The target is small ribosomal subunit protein bS6 from Alphaproteobacteria.

Target sequence: MPNYEHVFICRQDLTSAQAETIAEEFKGTLIDNGGKVFGTEYWGLRSIAYRMNKNRKGHYFMFKSESNSKAVAEMERLMNIHEDIMRFLTIKVKEHADGDSIMMNNKSKDDEERV

Starting nanobody, numbered sequentially along the chain: QVQLVETGGGLVQAGGSLRLSCAASGSTSSLLAVGWFRQAPGKEREFVATILVLIPRTYYADSVKGRFTISRDNGKNMVYLQMHSLKPEDTAIYYCAAVSKPGELTIETYEYWGQGTQVTVSS

Modelled complex:
Amino acid sequence: MPNYEHVFICRQDLTSAQAETIAEEFKGTLIDNGGKVFGTEYWGLRSIAYRMNKNRKGHYFMFKSESNSKAVAEMERLMNIHEDIMRFLTIKVKEHADGDSIMMNNKSKDDEERV
Amino acid sequence: QVQLVETGGGLVQAGGSLRLSCAASGSTSSLLAVGWFRQAPGKEREFVATILVLIPRTYYADSVKGRFTISRDNGKNMVYLQMHSLKPEDTAIYYCAAVSKPGELTIETYEYWGQGTQVTVSS
Repeated sequence: MPNYEHVFICRQDLTSAQAETIAEEFKGTLIDNGGKVFGTEYWGLRSIAYRMNKNRKGHYFMFKSESNSKAVAEMERLMNIHEDIMRFLTIKVKEHADGDSIMMNNKSKDDEERV
Repeated sequence: QVQLVETGGGLVQAGGSLRLSCAASGSTSSLLAVGWFRQAPGKEREFVATILVLIPRTYYADSVKGRFTISRDNGKNMVYLQMHSLKPEDTAIYYCAAVSKPGELTIETYEYWGQGTQVTVSS
């Protein structure tokens, strides 16, 4: 099965605990449809819109998975209709890196544009 | 309604460097990712690098890891591909591409494409 990174954003007015519960539900969807999840990262509450027309934040998550197209499609279908999911992307990767991503070092840091 | 324009291509000797630029205009606030693809003569267009707009996470094809760097200047709607240690095998037309729809990133999901810029690496 292909390897993926799944990045998604939950709305800002959730607590981190509520957002983590949503992330666990989506992880469960992948697993229930035959996928495997090797790692879950919470990148913290960060800006998702830069200075153009709104100043919004969101809870950023990333899954490292090995999954089939059906499991990914079902998770994304549910993300697309979920009222608390703002954005999501899935990126096919050749292999997963060991250890935490650099985003884990900065997860409480605001992701605003540097001038 | 997004327009992409590549610049910075040219002729360079093996081992040299180039920086490609992609200027995005139009409805750019909807973009989720911007990437670079390339097509050598007689070959299919292939993935080179992608940067997410929401967060500066980058992804690279194995053939360019460690030699190419993708970056973004949010203030100018510019995406760059810095290329070092160029090889004759890197000779191709390089395309900037962008996606605004959520989901899996594949060559088929990139909705917007530039005209391409030629990179030629001589031995």

Nothing here is measured: structures and binding effects alike are computational predictions.

Does the E104L variant lose affinity for the target? No, it is predicted to gain affinity. In the binder's CDR3, Glu104 packs against target Thr90 and makes a backbone hydrogen bond to target Glu76. Leucine keeps both and also reaches target Tyr4. The added packing, and the removal of a negative charge near Glu76, probably help. This variant becomes the template, the design on which subsequent trials build.

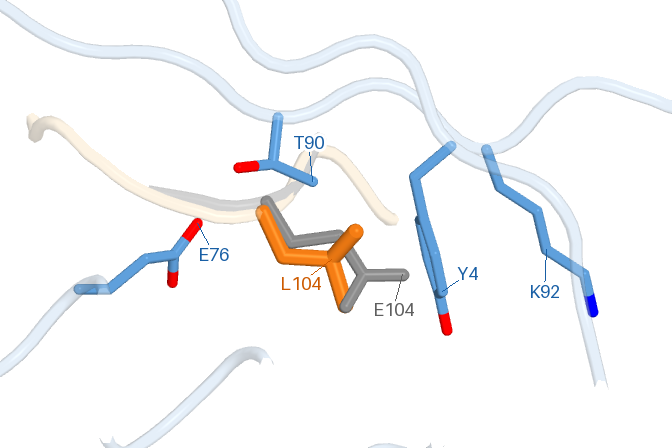
E104L beside target Tyr4, Glu76 and Thr90, with the old side chain gray, the new one orange and target residues blue. These views use one predicted model apiece and draw its polar contacts as dashes; the text goes by what most predictions agree on, which may be fewer bonds.

Where does S29F with P102N stand relative to the template? Ahead of it in predicted binding. In CDR1, Ser29 has no steady contact, whereas phenylalanine packs and hydrogen-bonds through its backbone to target Tyr50. In CDR3, Pro102 only leans on target Phe88. Asparagine adds hydrogen bonds to that residue's backbone and to target Arg87, which binder Ser100 now also bonds. This trial cannot divide the credit, and both substitutions enter the template.

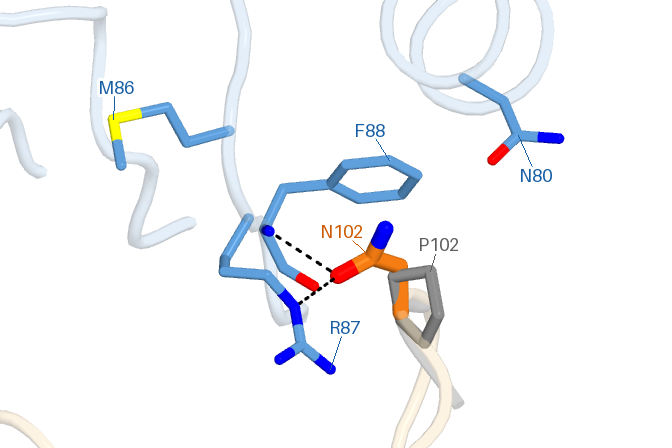
P102N with target Arg87 and Phe88.

Briefly, what does S30T do to binding? Nothing appreciable, by prediction. The backbone hydrogen bond from this CDR1 position moves from target Tyr50 to Arg87, apparently an even trade. The template keeps serine.

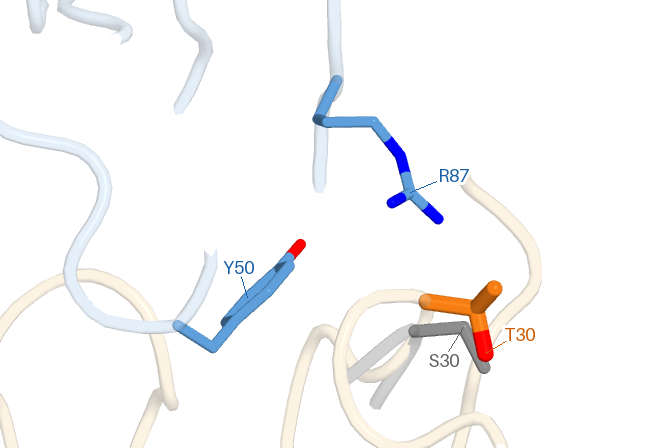
S30T with target Tyr50 and Arg87.

What's the likely effect of I55L with L105I? Likely no real change in binding. CDR2 position 55 still packs against target Trp43, Tyr60 and Met103, and CDR3 position 105 against target Leu89 and Ile91. Either isomer seems to suit these largely hydrophobic patches, and the template stays.

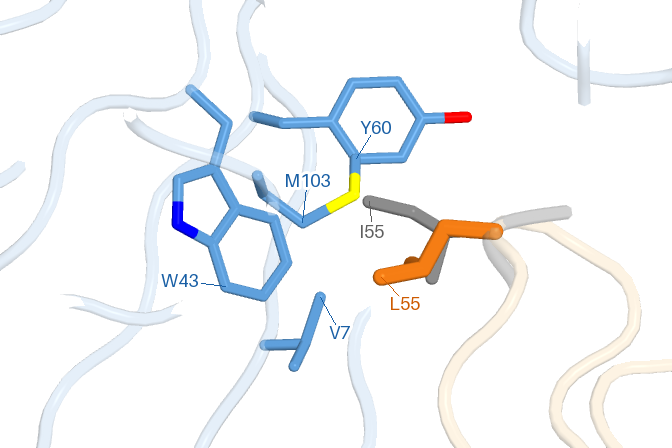
I55L with target Trp43, Tyr60 and Met103.

Does F29S with L104E tend to improve or spoil binding? In the model it seems to do neither. These reversions give up the binder's contacts from position 29 to target Tyr50, and from 104 to target Tyr4 and Glu76. The contacts do not explain why this costs so little, but the result points to Asn102, the only substitution left, as a main source of the gain. The template retains Phe29 and Leu104.

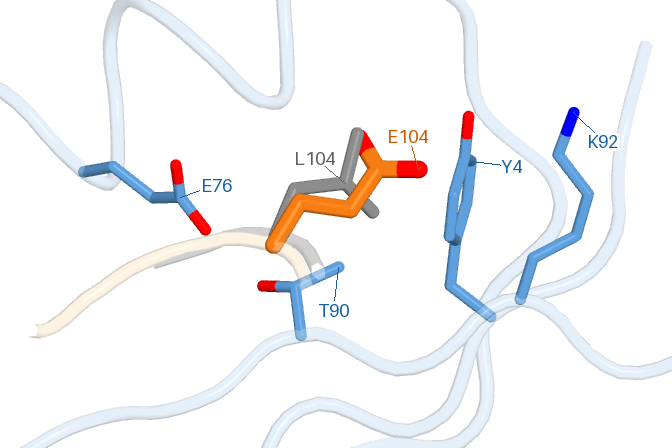
L104E with target Tyr4, Glu76 and Thr90.

Does the variant with S30D and L104F lose affinity? Yes, predicted affinity falls. Asp30 bonds through its backbone to target Arg87 instead of Tyr50. Phe104 spreads across target Tyr4, Val72, Glu76 and Thr90, but loses the backbone hydrogen bond to Glu76. The ring may be too bulky, though the new charge at 30 could also be responsible. Neither is kept.

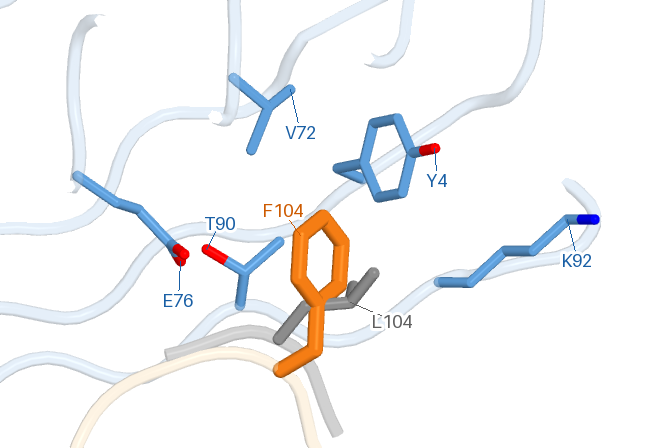
L104F with target Tyr4, Val72, Glu76 and Thr90.

How does T28L with S30L compare with the template? It is level in predicted binding. Binder position 28 trades a backbone hydrogen bond to target Tyr50 for packing against it, while the backbone at 30 switches to target Arg87. This stretch of CDR1 appears tolerant, and the template is unchanged.

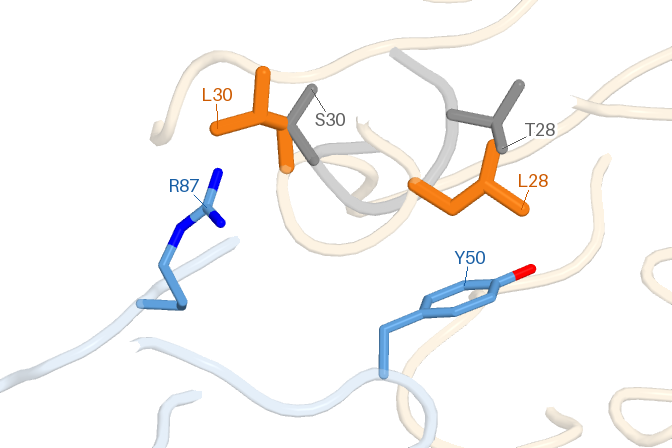
T28L and S30L with target Tyr50 and Arg87.

In short, what do L52F and L105I do to binding? They have no clear computed effect. In CDR2, Phe52 covers target Leu89 and Ile91 as leucine does, while Ile105 lets go of Ile91. Nearby, binder Ile55 exchanges target Tyr60 and Met103 for Val7. The rearrangements seem to cancel out, so the template stands.

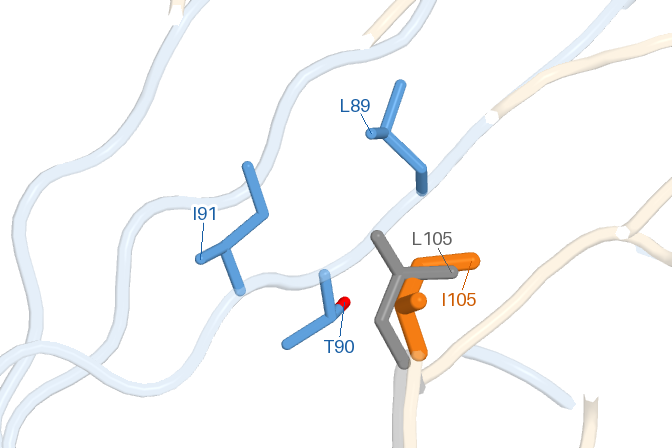
L105I with target Leu89, Thr90 and Ile91.

What's the likely effect of L104D? Likely a loss in binding. Leucine's packing on target Tyr4 and Thr90 disappears along with its backbone hydrogen bond, and a carboxylate now sits close to target Glu76. Repulsion is a plausible cause. Glutamate may be better tolerated because its longer chain can rest on Thr90 and hold the charge farther away. Leu104 stays.

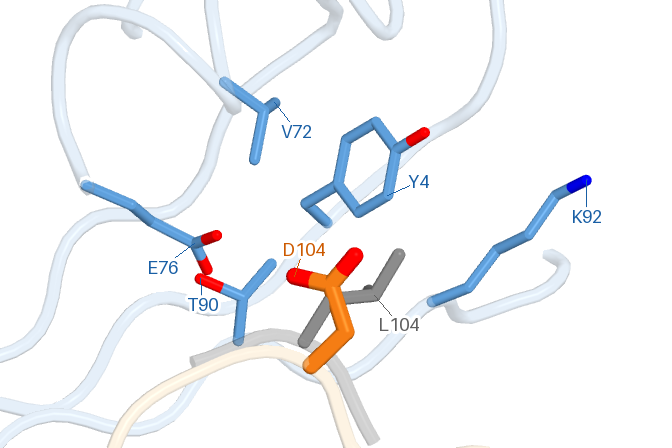
L104D with target Tyr4, Glu76 and Thr90.

Does L32F with L105I tend to help or hurt binding? The prediction is that it hurts. In CDR1, Leu32 packs against target Arg87 and Leu89, and phenylalanine adds target Ile9 and Phe88. Ile105 keeps leucine's contacts. Touching more residues need not mean fitting better, and the ring may crowd the site. The pair is dropped.

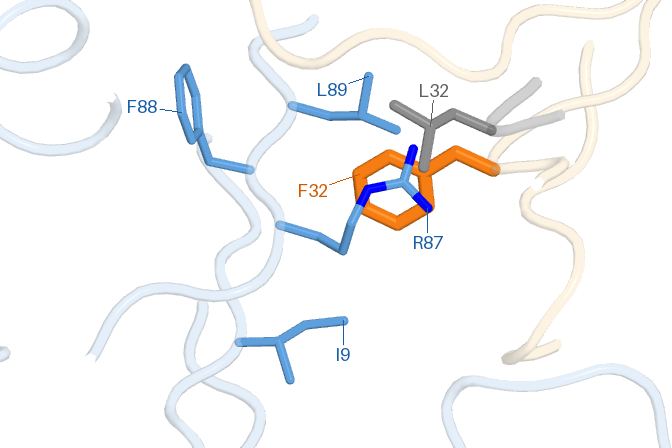
L32F with target Ile9, Arg87, Phe88 and Leu89.

Do Y59F and L105H together cost affinity? Yes, a large loss is predicted. Without its hydroxyl, CDR2 position 59 loses a hydrogen bond to target Glu5, and its packing shrinks to Ile91 alone. His105 keeps the backbone bond to target Thr90 but leaves Ile91, and binder Leu104 loses its bond to target Glu76. A polar ring may suit this hydrophobic patch poorly, though its effect is not isolated. Neither substitution is kept.

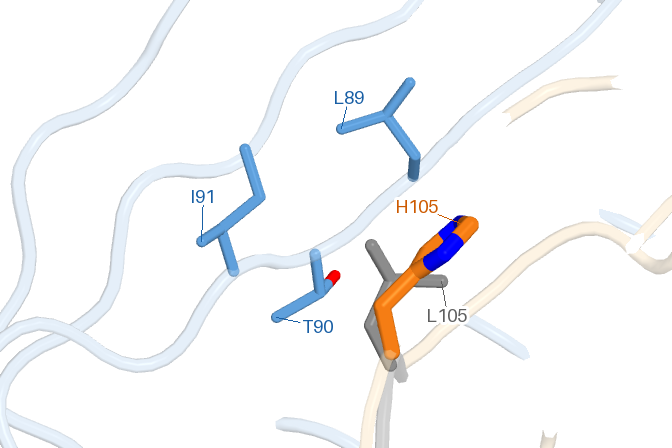
L105H with target Leu89, Thr90 and Ile91.

Where does F29H with G103I stand against the template? Far behind in predicted binding. The model cannot place this binder reliably, so there are no new contacts to interpret. In the template, Phe29 rests on target Tyr50, and Gly103 pairs its backbone with target Phe88 and Thr90. Since position 29 tolerates serine, the likelier cause is a branched side chain disrupting that close pairing. The template stays.

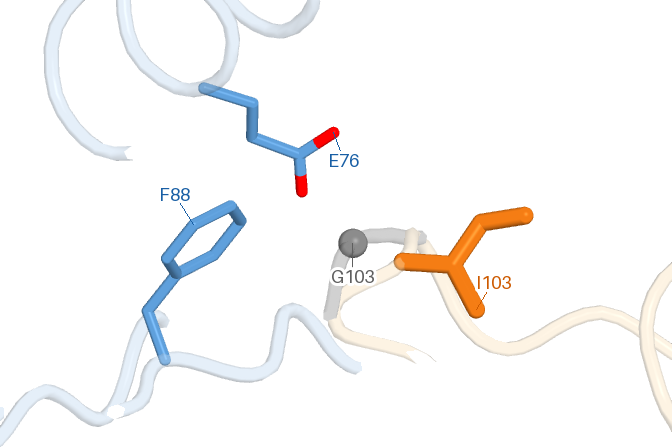
G103I with target Glu76 and Phe88.

Briefly, how do L32D and L104N affect binding? They are predicted to impair it severely. Asp32 gains a salt bridge with target Arg87, but binder Ser100 loses its hydrogen bond to the same residue, and Asn104 no longer reaches target Tyr4. The salt bridge may not repay the cost of stripping water from a charge beside target Leu89. Both leucines remain.

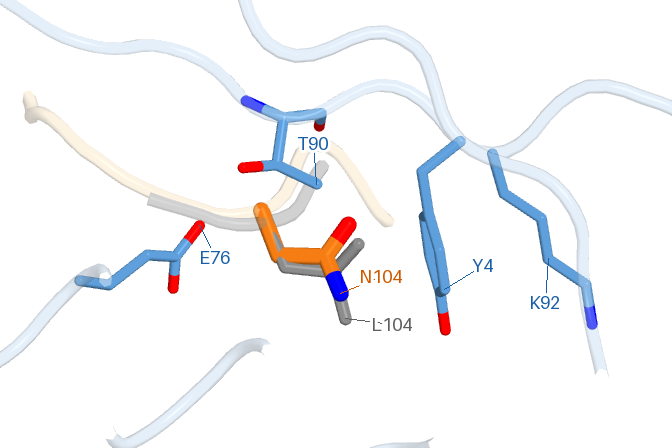
L104N with target Tyr4, Glu76 and Thr90.

What's the likely effect of L105I alone? Likely no real change in binding. Isoleucine preserves the packing on target Leu89 and Ile91 and the backbone bond to Thr90. This suggests that L32F drives the loss when the two are combined. The template keeps Leu105.

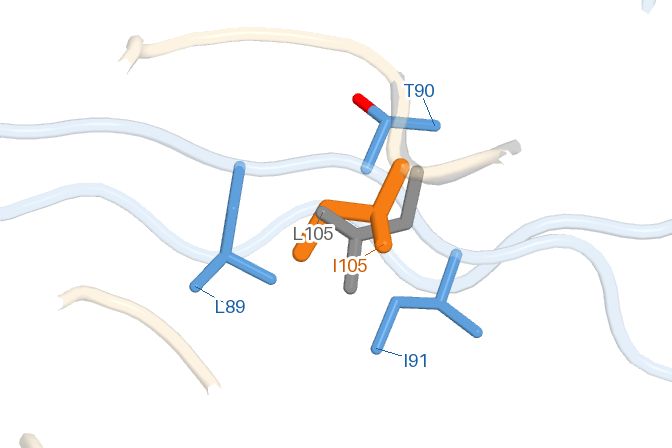
L105I with target Leu89, Thr90 and Ile91.

Does L52Y with Y59D tend to improve or spoil binding? It improves predicted binding. Tyr52 takes over leucine's packing on target Leu89 and Ile91. Asp59 gives up tyrosine's contacts with target Glu5 and Val93 and only grazes Ile91, which binder Arg57 now packs against. Binder Ile55 shifts toward target Val7, and binder Pro56 meets target Met103. The contacts offer no simple explanation, but the Glu5 hydrogen bond from position 59 appears dispensable. Both substitutions join the template.

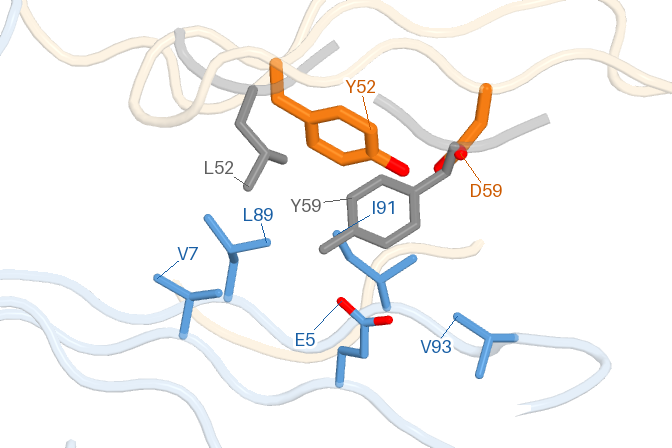
L52Y and Y59D with target Glu5, Leu89, Ile91 and Val93.

Does the variant with I55V and P56A lose affinity? Yes, according to the model. Val55 still touches target Val7 and Trp43, but Ala56 only brushes target Ile102 and Met103, where proline packs on Met103. Smaller side chains probably fill this surface less well, and losing proline may loosen CDR2. Neither is adopted.

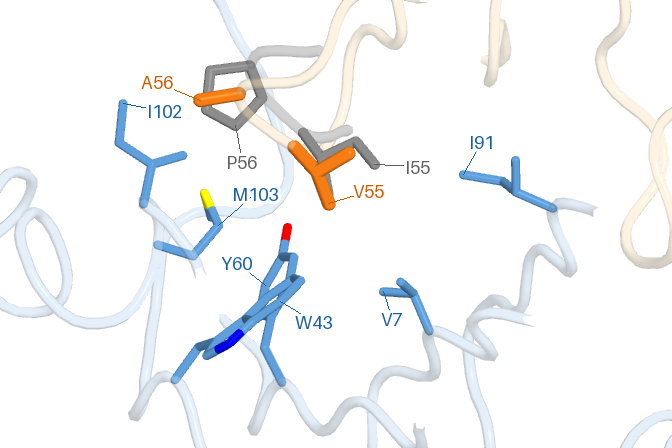
I55V and P56A with target Val7, Trp43, Ile102 and Met103.

Where does N102P stand relative to the template? Behind it in predicted binding. Proline still packs on target Phe88, but cannot make asparagine's hydrogen bonds to target Arg87 and the Phe88 backbone. Binder Ser100 also loses its bond to Arg87. This lone reversion confirms the computed value of Asn102, which stays.

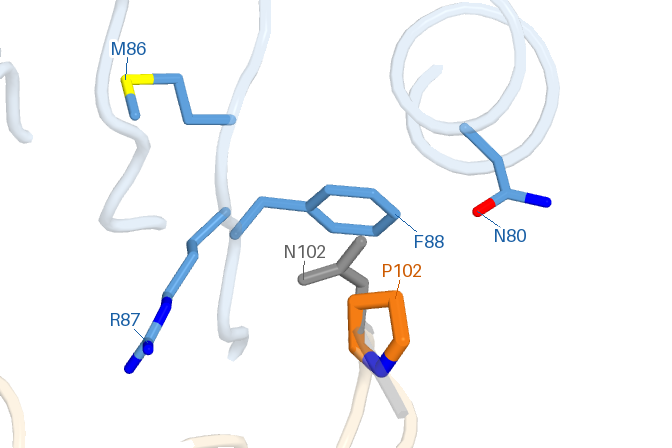
N102P with target Arg87 and Phe88.

In brief, what do Y52N and L54Q do to binding? They sharply impair it in the prediction. Asn52 hardly reaches target Leu89 and loses Ile91, while Gln54 leaves target Arg87 for Ala49. Polar amides are probably poor replacements for this CDR2 packing, though their shares of the loss are unknown. The template holds.

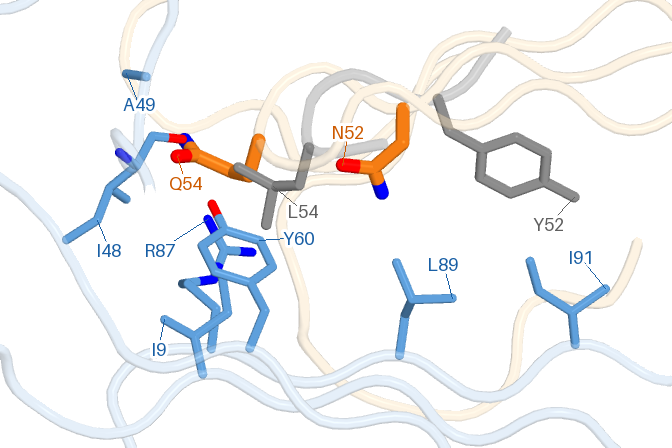
Y52N and L54Q with target Ala49, Arg87, Leu89 and Ile91.

What's the likely effect of Y52L with N102P? Likely a large loss in binding. The hydrogen bonds from binder position 102 vanish again, and binder Ser30 and Ser100 lose theirs to target Arg87, although binder Phe29 gains one. Leu52 touches the same target residues as tyrosine, Leu89 and Ile91. Yet the drop exceeds that of N102P alone, suggesting that the larger ring contributes. Neither reversion is kept.

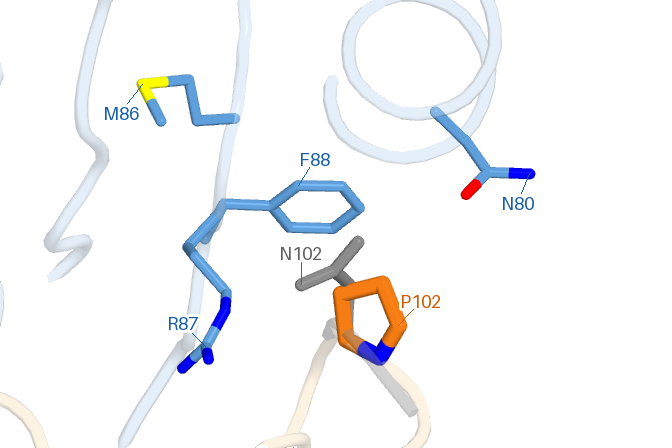
N102P with target Arg87 and Phe88.

The best design overall carries S29F, L52Y, Y59D, P102N and E104L. It has a confidently modelled interface and is predicted to bind far better than the starting nanobody.

Final sequence: QVQLVETGGGLVQAGGSLRLSCAASGSTFSLLAVGWFRQAPGKEREFVATIYVLIPRTDYADSVKGRFTISRDNGKNMVYLQMHSLKPEDTAIYYCAAVSKNGLLTIETYEYWGQGTQVTVSS

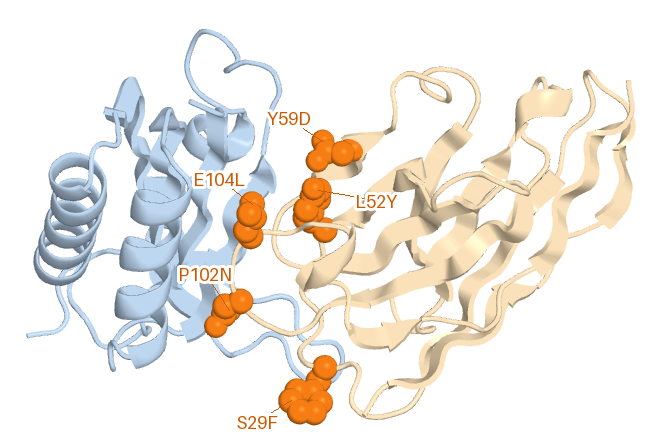
The final complex, with the target pale blue, the binder pale orange and side chains that differ from the start as orange spheres.

The predictions favor a binder that grips the target strand from Arg87 to Ile91. In CDR3, that means asparagine at 102 to hydrogen-bond with target Arg87 and Phe88, glycine at 103 for close backbone pairing, and leucine or isoleucine at 105. Leucine suits 104, though its advantage over glutamate fades once Asn102 is present.

Elsewhere in the binder, they favor Tyr52 over target Leu89 and Ile91 (tested alongside Asp59), leucines at 32 and 54 against target Arg87, and Ile55 and Pro56 against target Val7, Trp43 and Met103. Two salt bridges persist without being tested, from binder Arg57 to target Glu5 and from binder Asp62 to target Lys94. Binder positions 28 to 30 look comparatively forgiving.

The clearest things to avoid are proline at 102 and aspartate at 104. On the evidence of paired substitutions, the predictions also disfavor bulk at 32 or 103, smaller side chains at 55 and 56, and replacing the packing residues at 32, 52, 54 or 105 with aspartate, amides or histidine.